Engineer: The target is a Cupin type-2 domain-containing protein from Pseudomonadota: MPDHVVPIVTLADLPLTEHGNGARYQARAAQIAGRLGLKGLGARLVELPPGKRAWPRHHHYANEELVVILEGQGLWRFGAESRPVRAGDVLGAPAGGPETAHQLENDSDAPLRYLVVSTMHAPDVMGYPDSGKVAIFAGAPPGGDKAARTLEYVGRLGPTAGYWEGEA

The starting design is an 85-residue minibinder: MEEMIAEHEKIKAIAEALPDYDSEEMEDFREAINDFDYYVKQININGPTPKALAYLKAVLKAVKKAKKKALKKARADGVPEASLL

The predicted pose of the binder on its target:
């Protein structure tokens, strides 16, 4: 924690840390929002190496995302569409169902850097269409304060149950 | 929607015929298959609308495109089963 709250950061000074999983997911990222004392927004600086993605393609029912491409170029997947994007582009991920599912990939041969900002409403429900998963996070959404999380469920859509099923 | 599901099941069987083959293109193909199945489950929960069915059609188109790329790559990689599909 800094000695006082100063609501300014310099992106070049942020301490990027490595994140990844398997062959497709690798990124360096730094938290921004907490450093600025923000609670209603999440914000991160992200750097993607060539060929990599930061997160699986996903959608949020409760939260919106905004992405600002700072350097490089990539492929923006949104719903069933894919579009090239480059430095200077601003991308939106409205809250909604699978038709708003999105993912940024660095399909180039140089680093891709971007700022991602999100709302931080809880609870949130996420879908991951490429793996068939859903997630329910209460207390804090993804990217939020893990100490505040009261429910974290990741599962697959399966057979439904009737509302009154098992209730006497 | 039945016709799209039936067509998708035939395509899904193609991916299941190559369970051990790995490539970026094959991974994309499996992900597209999952995306279609996921959206069908959402429609079954929420009910079909013309907009939802139009979107499912777009997803099926993406599955077909991913299949073509994956089979082309598999043949180029010398996968014997790919020539039979």
């Amino acid at each position: 924690m800094p000695d006082h709250v100063v609501p300014i950061v310099t992106l070049a000074d942020l301490p990027l840390t490595e994140h990844g999983n398997g062959a497709r997911y690798q990124a360096r990222a730094a938290q921004i929002a907490g450093r600025l004392g923000l609670k209603g927004l999440g914000a991160r600086l992200v750097e993607l190496p060539p060929g990599k993605r930061a997160w699986p393609r996903h959608h949020h029912y409760a939260n919106e995302e905004l992405v600002v491409i700072l350097e490089g170029q990539g492929l923006w997947r949104f719903g069933a569409e894919s579009r090239p994007v480059r430095a200077g582009d601003v991308l939106g991920a409205p809250a909604g169902g699978p038709e708003t599912a999105h993912q940024l990939e660095n399909d180039s041969d140089a680093p891709l850097r971007y700022l991602v900002v999100s709302t931080m409403h809880a609870p949130d429900v996420m879908g991951y269409p490429d793996s068939g998963k859903v997630a329910i996070f209460a207390g804090a959404p993804p990217g939020g304060d893990k100490a505040a999380r009261t429910l974290e469920y990741v599962g697959r859509l399966g057979p439904t149950a009737g509302y009154w099923e098992g209730e006497a | 929607m039945e016709e799209m599901i039936a067509e998708h099941e035939k395509i899904k069987a193609i991916a299941e015929a190559l369970p051990d083959y790995d490539s970026e293109e094959m991974e994309d193909f499996r992900e597209a298959i999952n995306d279609f199945d996921y959206y069908v489950k959402q429609i079954n929960i929420n009910g079909p609308t013309p907009k939802a069915l139009a979107y499912l059609k777009a997803v099926l188109k993406a599955v077909k495109k991913a299949k073509k790329k994956a089979l082309k790559k598999a043949r180029a990689d010398g996968v014997p089963e790919a020539s039979l599909l």

Where do they meet?

Analyst: All the structures and binding outcomes here are computed, not measured. The binder lays its second helix across target strands and loops. At one end, binder E27, D28, E31 and D35 form salt bridges with a group of target arginines, R24, R53 and R57. Further along, binder Y38, Y39, K41, Q42 and I45 cover a less polar surface that includes target P98, P129 and L157. From the third helix, Y55 reaches target G79, A80 and E99.

Engineer: We'll call the best design so far the reference, beginning with this one. Is the E31K/N34L/Q42S variant predicted to be the better binder?

Analyst: No, predicted far worse, with no reliable bound arrangement. In the reference, binder E31 pairs with target R24 and R53, N34 hydrogen-bonds to the backbone of target D130, and Q42 to target Y61. A lysine facing two arginines is a plausible problem, but the three replacements cannot be separated.

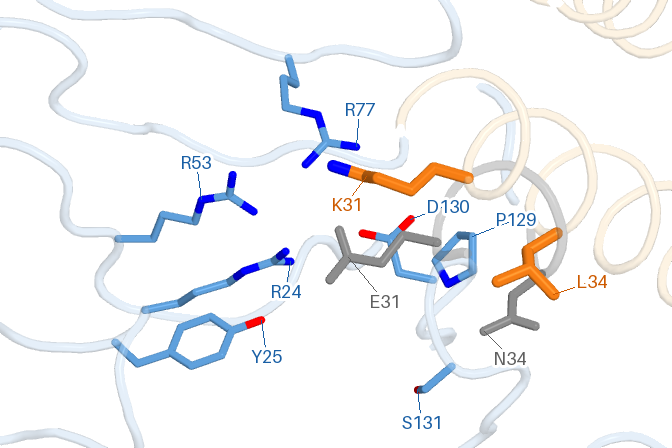
Binder replacements E31K/N34L, with old side chains in gray, new ones in orange, and target residues including R24, R53 and D130 in blue. Each close-up shows one of several predicted models, with close polar atoms joined by dashes; a bond that most other predictions lack is treated as absent in the text.

Engineer: Does E24R bind less or more avidly than the reference?

Analyst: Less avidly, by prediction. Binder E24 has a backbone hydrogen bond with target R24, and the variant cannot be placed with any certainty. Added positive charge near that target arginine may be unwelcome.

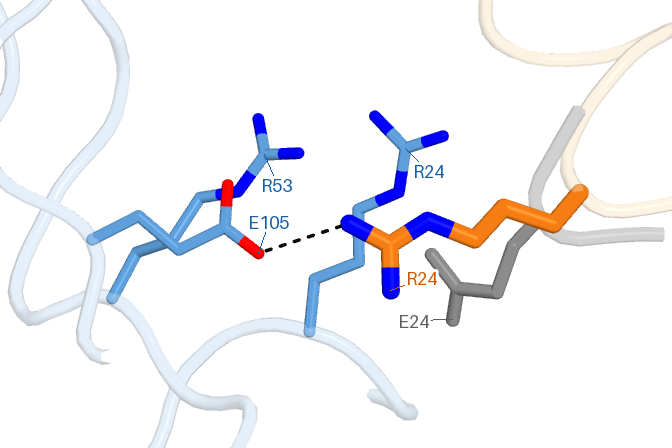
Binder replacement E24R with target R24, R53 and E105.

Engineer: Would swapping the reference for Y38Q improve our hit?

Analyst: No, a large predicted setback. Binder Y38 hydrogen-bonds to target H59 and lies against P98, P129, G132, V134 and L157. The variant has no dependable pose, but glutamine presumably cannot cover that surface as a broad ring does.

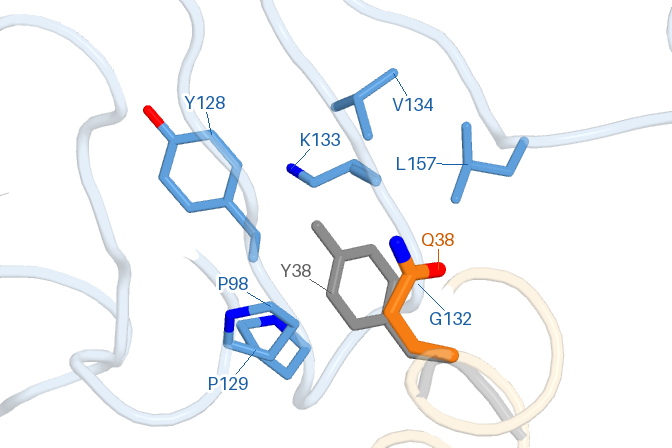
Binder replacement Y38Q, laid onto the reference pose, with target P98, P129, V134 and L157.

Engineer: Is V59F a weaker or stronger partner for the target?

Analyst: Much weaker, the prediction suggests, and its placement is uncertain. Binder V59, on the third helix, only grazes target A80. There may be too little room for phenylalanine, though so faint a contact does not establish the cause.

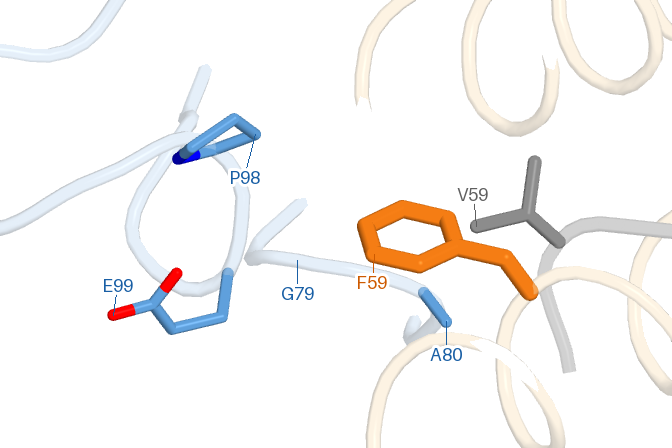
Binder replacement V59F with target G79, A80, P98 and E99.

Engineer: Is Y38L predicted to bind better?

Analyst: No, predicted far worse, without a convincing complex. Leucine keeps the position hydrophobic, so that property alone seems insufficient. It probably lacks the reach and flat face that tyrosine offers target P129, G132 and V134.

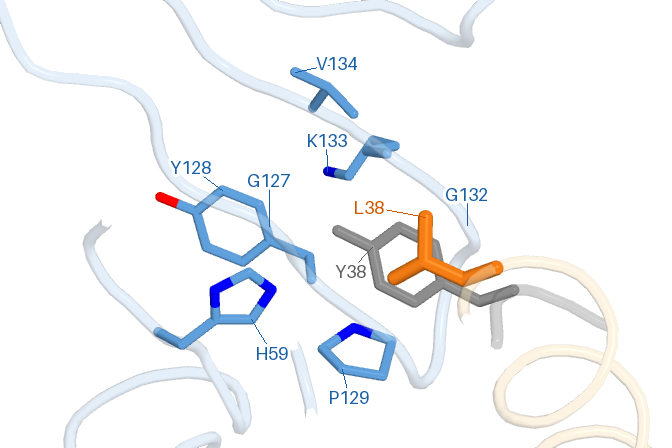
Binder replacement Y38L with target H59, P129, G132 and V134.

Engineer: Does N34Q/Y38V/I45Y hold the target less or more tightly?

Analyst: Far less tightly, as modelled, and no clear pose emerges. This trial removes the ring at 38, lengthens the residue that bonds to target D130, and enlarges the one resting on target L157 and T160. The earlier results make the lost ring a suspect, but any of the three could contribute.

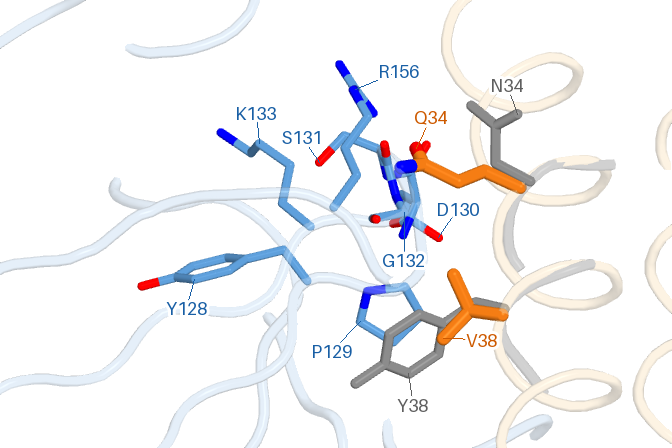
Binder replacements N34Q/Y38V, laid onto the reference pose, with target P129, D130 and G132.

Engineer: Would E31Y be an improvement?

Analyst: No, a computed setback, with the binding geometry unresolved. Tyrosine has no negative charge to sustain the salt bridges from binder E31 to target R24 and R53, which probably costs more than is gained by removing an acid beside target D130.

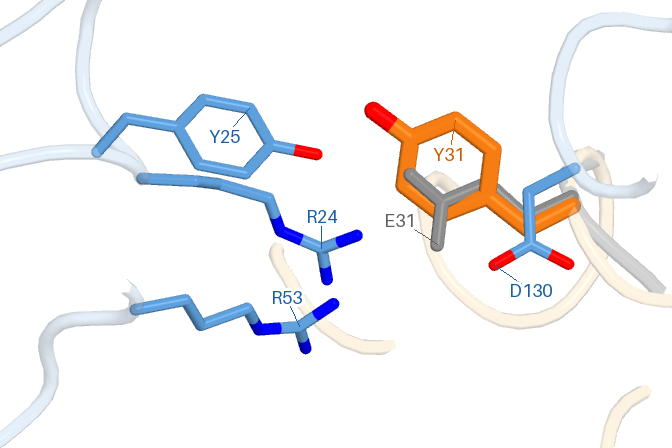
Binder replacement E31Y, laid onto the reference pose, with target R24, Y25, R53 and D130.

Engineer: Does Q42L make a weaker or stronger partner?

Analyst: Stronger, it appears from the prediction, so it becomes the reference. Leucine gives up glutamine's hydrogen bond to target Y61, stays against P98 and adds contact with L157. Binder Y55 also loses its bond to the backbone of target A80. Nonpolar packing between a proline and a leucine seems to outweigh those losses.

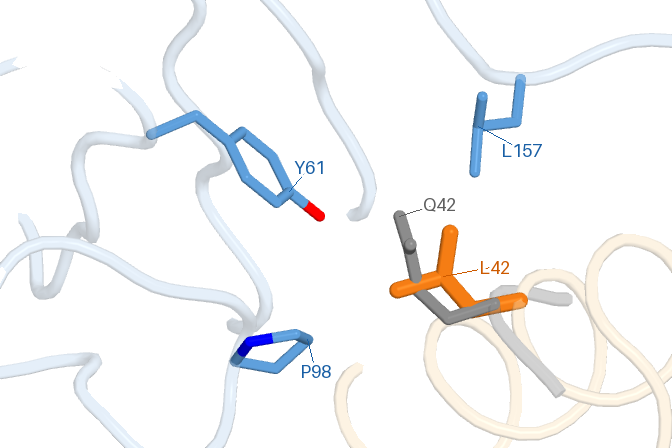
Binder replacement Q42L with target Y61, P98 and L157.

Engineer: With L42 carried forward, is E31D/N34H/V59N predicted to be better?

Analyst: No, predicted far worse, and the binder shifts. Its shorter D31 pairs with target R57 and R77 instead of R24 and R53. Binder H34 still hydrogen-bonds to target D130, while N59 makes no lasting contact. Binder E24, E27 and D28 all lose interactions with target R24. New salt bridges apparently need not compensate for the original network, though no single replacement can be blamed.

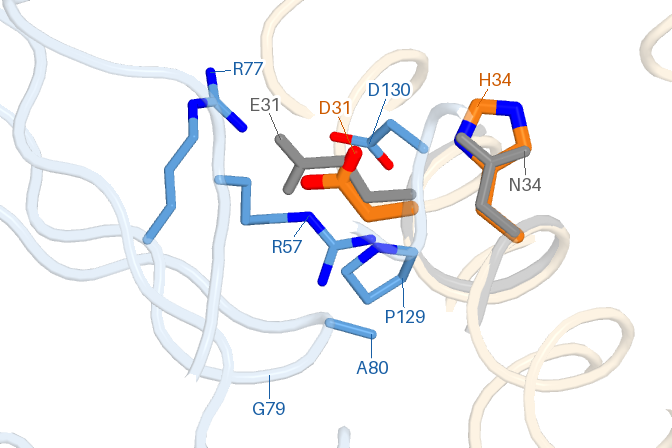
Binder replacements E31D/N34H, with the old binder laid onto the new pose, beside target R57, R77, A80 and D130.

Engineer: Does E31T bind less or more avidly?

Analyst: Less avidly, in the model. Threonine rests against target R57, and the bridges to R24 and R53 are gone. Binder D35 also loses its hold on target P129, and Y38 its bond to target H59. Glutamate's length and charge may help seat this whole stretch of helix.

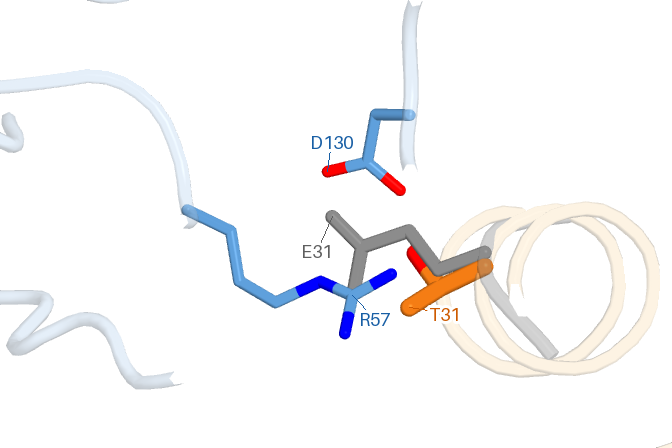
Binder replacement E31T, with the old binder laid onto the new pose, beside target R57 and D130.

Engineer: Would moving to Y55L improve our hit?

Analyst: No, it's predicted to be a lateral change, so Y55 stays. The tyrosine lies against target G79, A80 and E99 and bonds to the backbone of P98, whereas leucine merely brushes E99. Those contacts seem to add little net benefit.

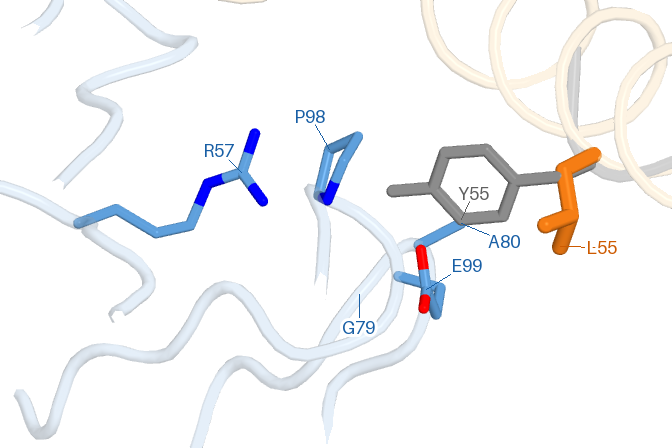
Binder replacement Y55L with target G79, A80, P98 and E99.

Engineer: Is D35I a weaker or stronger partner?

Analyst: Much weaker, as computed. Binder D35 has a salt bridge to target R57 and a backbone-to-backbone hydrogen bond with P129. Isoleucine touches both residues but makes neither bond. Binder D28 also loses its bridges to target R24 and R53, and binder E24 its backbone bond with target R24. A branched, nonpolar group probably fits poorly in this polar spot.

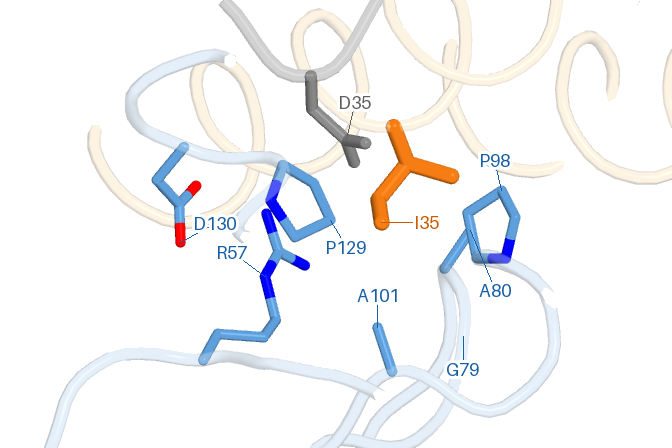
Binder replacement D35I with target R57, P129 and D130.

Engineer: Is I45N expected to be the better binder?

Analyst: No, predicted far worse, with no trustworthy placement. In the reference, binder I45 sits against target T160. That modest-looking contact may secure the end of the helix in a way polar asparagine cannot.

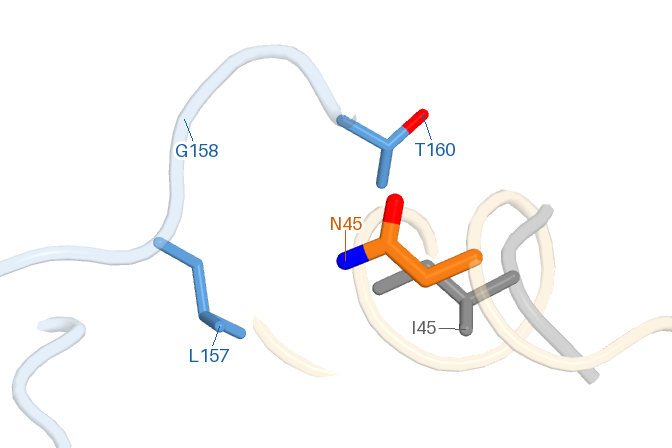
Binder replacement I45N with target L157, G158 and T160.

Engineer: With L42 now present, does Y38L bind less or more avidly than the reference?

Analyst: Far less avidly, by prediction, and again no pose is well defined. Leucine at 42 apparently cannot make up for losing the ring that spans target P98, P129, G132, V134 and L157.

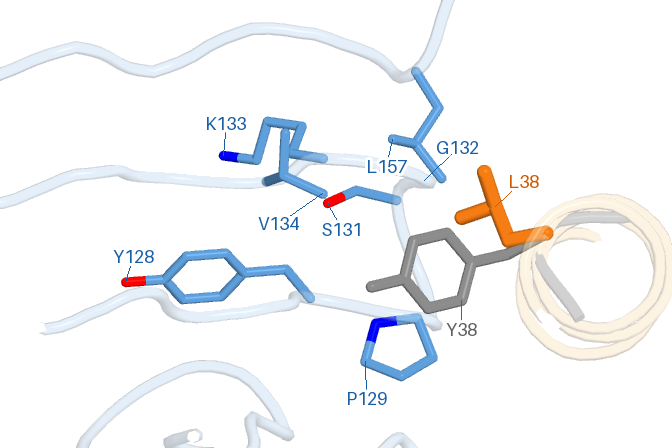
Binder replacement Y38L, laid onto the reference pose, with target P129, G132, V134 and L157.

Engineer: Would swapping in Y38F be an improvement?

Analyst: No, a sideways move in the predictions, and Y38 stays. Phenylalanine loses the hydrogen bond to target H59 but preserves the ring's packing, while binder Y55 regains its bond to the backbone of target A80. Set beside leucine and glutamine, this suggests that the ring matters much more than the hydroxyl.

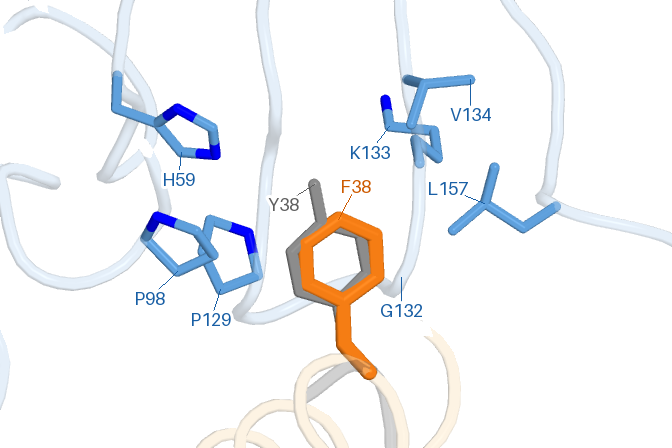
Binder replacement Y38F with target H59, P98, P129, V134 and L157.

Engineer: Is E24D/D35S/P48E weaker or stronger?

Analyst: Stronger, according to the prediction, and all three replacements enter the reference. Binder S35 trades the salt bridge with target R57 for a hydrogen bond, keeps the backbone bond and packing with P129, and removes a negative charge near target D130. Binder D24 only skims target R24, where E24 has a salt bridge and a backbone bond in the outgoing reference. Loop position 48 has no persistent target contact either way, and binder Y55 gains the bond to target A80. Relief of repulsion at 35 is plausible, but no variant isolates it.

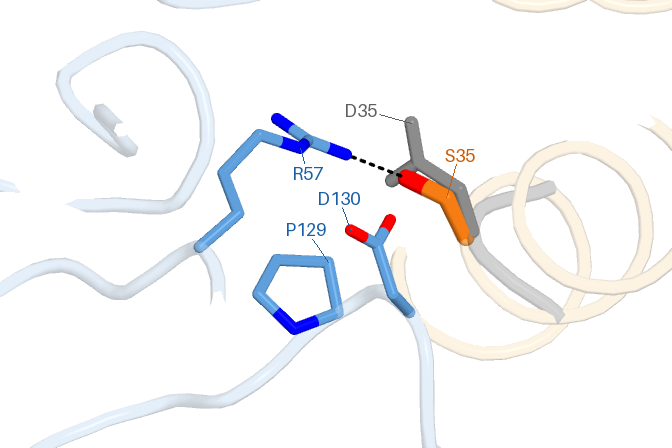
Binder replacement D35S with target R57, P129 and D130.

Engineer: On that background, is Y39N predicted to be better?

Analyst: Yes, predicted better, and it becomes the reference. Both tyrosine and the smaller asparagine rest against target P98, so the contacts do not explain the gain.

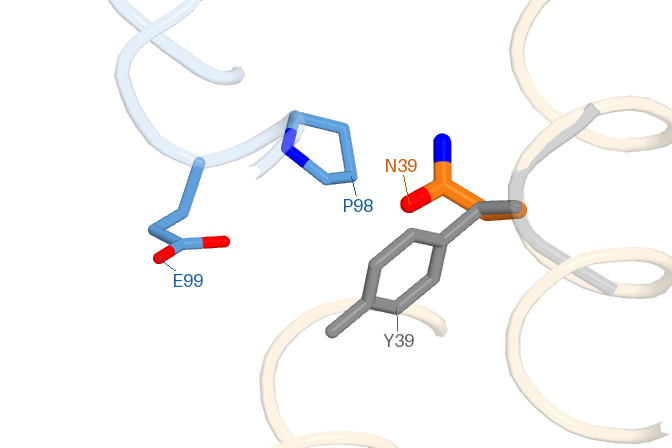
Binder replacement Y39N with target P98 and E99.

Engineer: Does K41Q bind less or more avidly?

Analyst: About equally, as modelled, so K41 stays. Both side chains lie against target L157 and hydrogen-bond to its backbone. A long hydrogen-bond donor seems sufficient, with or without a charge.

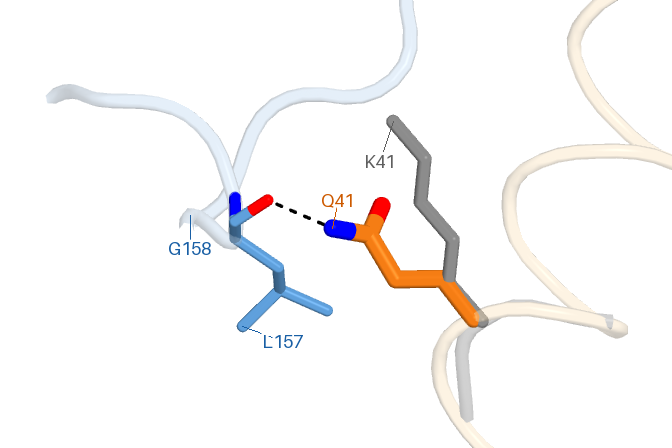
Binder replacement K41Q with target L157 and G158.

Engineer: Which design comes out best overall?

Analyst: The one carrying E24D/D35S/Y39N/Q42L/P48E. It is predicted to bind far better than the start, with a confidently modelled interface. Its sequence is: MEEMIAEHEKIKAIAEALPDYDSDEMEDFREAINSFDYNVKLININGETPKALAYLKAVLKAVKKAKKKALKKARADGVPEASLL

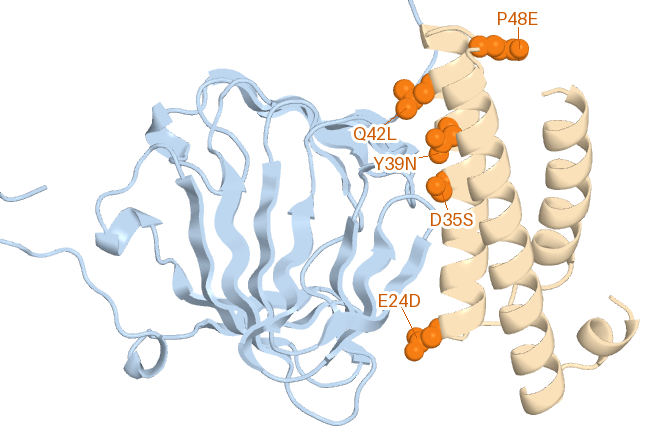
The whole final complex, with the target in pale blue, the binder in pale orange, and side chains that differ from the start as orange spheres.

Engineer: What does this target want from a binder?

Analyst: The predictions favor a helix with an acidic end and a hydrophobic stretch. At the acidic end, they favor keeping binder D28 and a glutamate at 31 facing the target's R24 and R53 patch. In the middle, the best design keeps N34 bonded to the backbone of target D130, and has a small polar residue, serine, at 35 to engage target R57.

Beyond that, they favor an aromatic ring at binder 38, either tyrosine or phenylalanine, leucine at 42 against target P98 and L157, and isoleucine at 45 against target L157 and T160. Asparagine is preferred to tyrosine at binder 39, while 41 tolerates glutamine and 55 tolerates leucine.

The binder changes they argue against are arginine at 24, losing glutamate at 31, isoleucine at 35, a nonaromatic residue at 38, asparagine at 45 and a bulky phenylalanine at 59.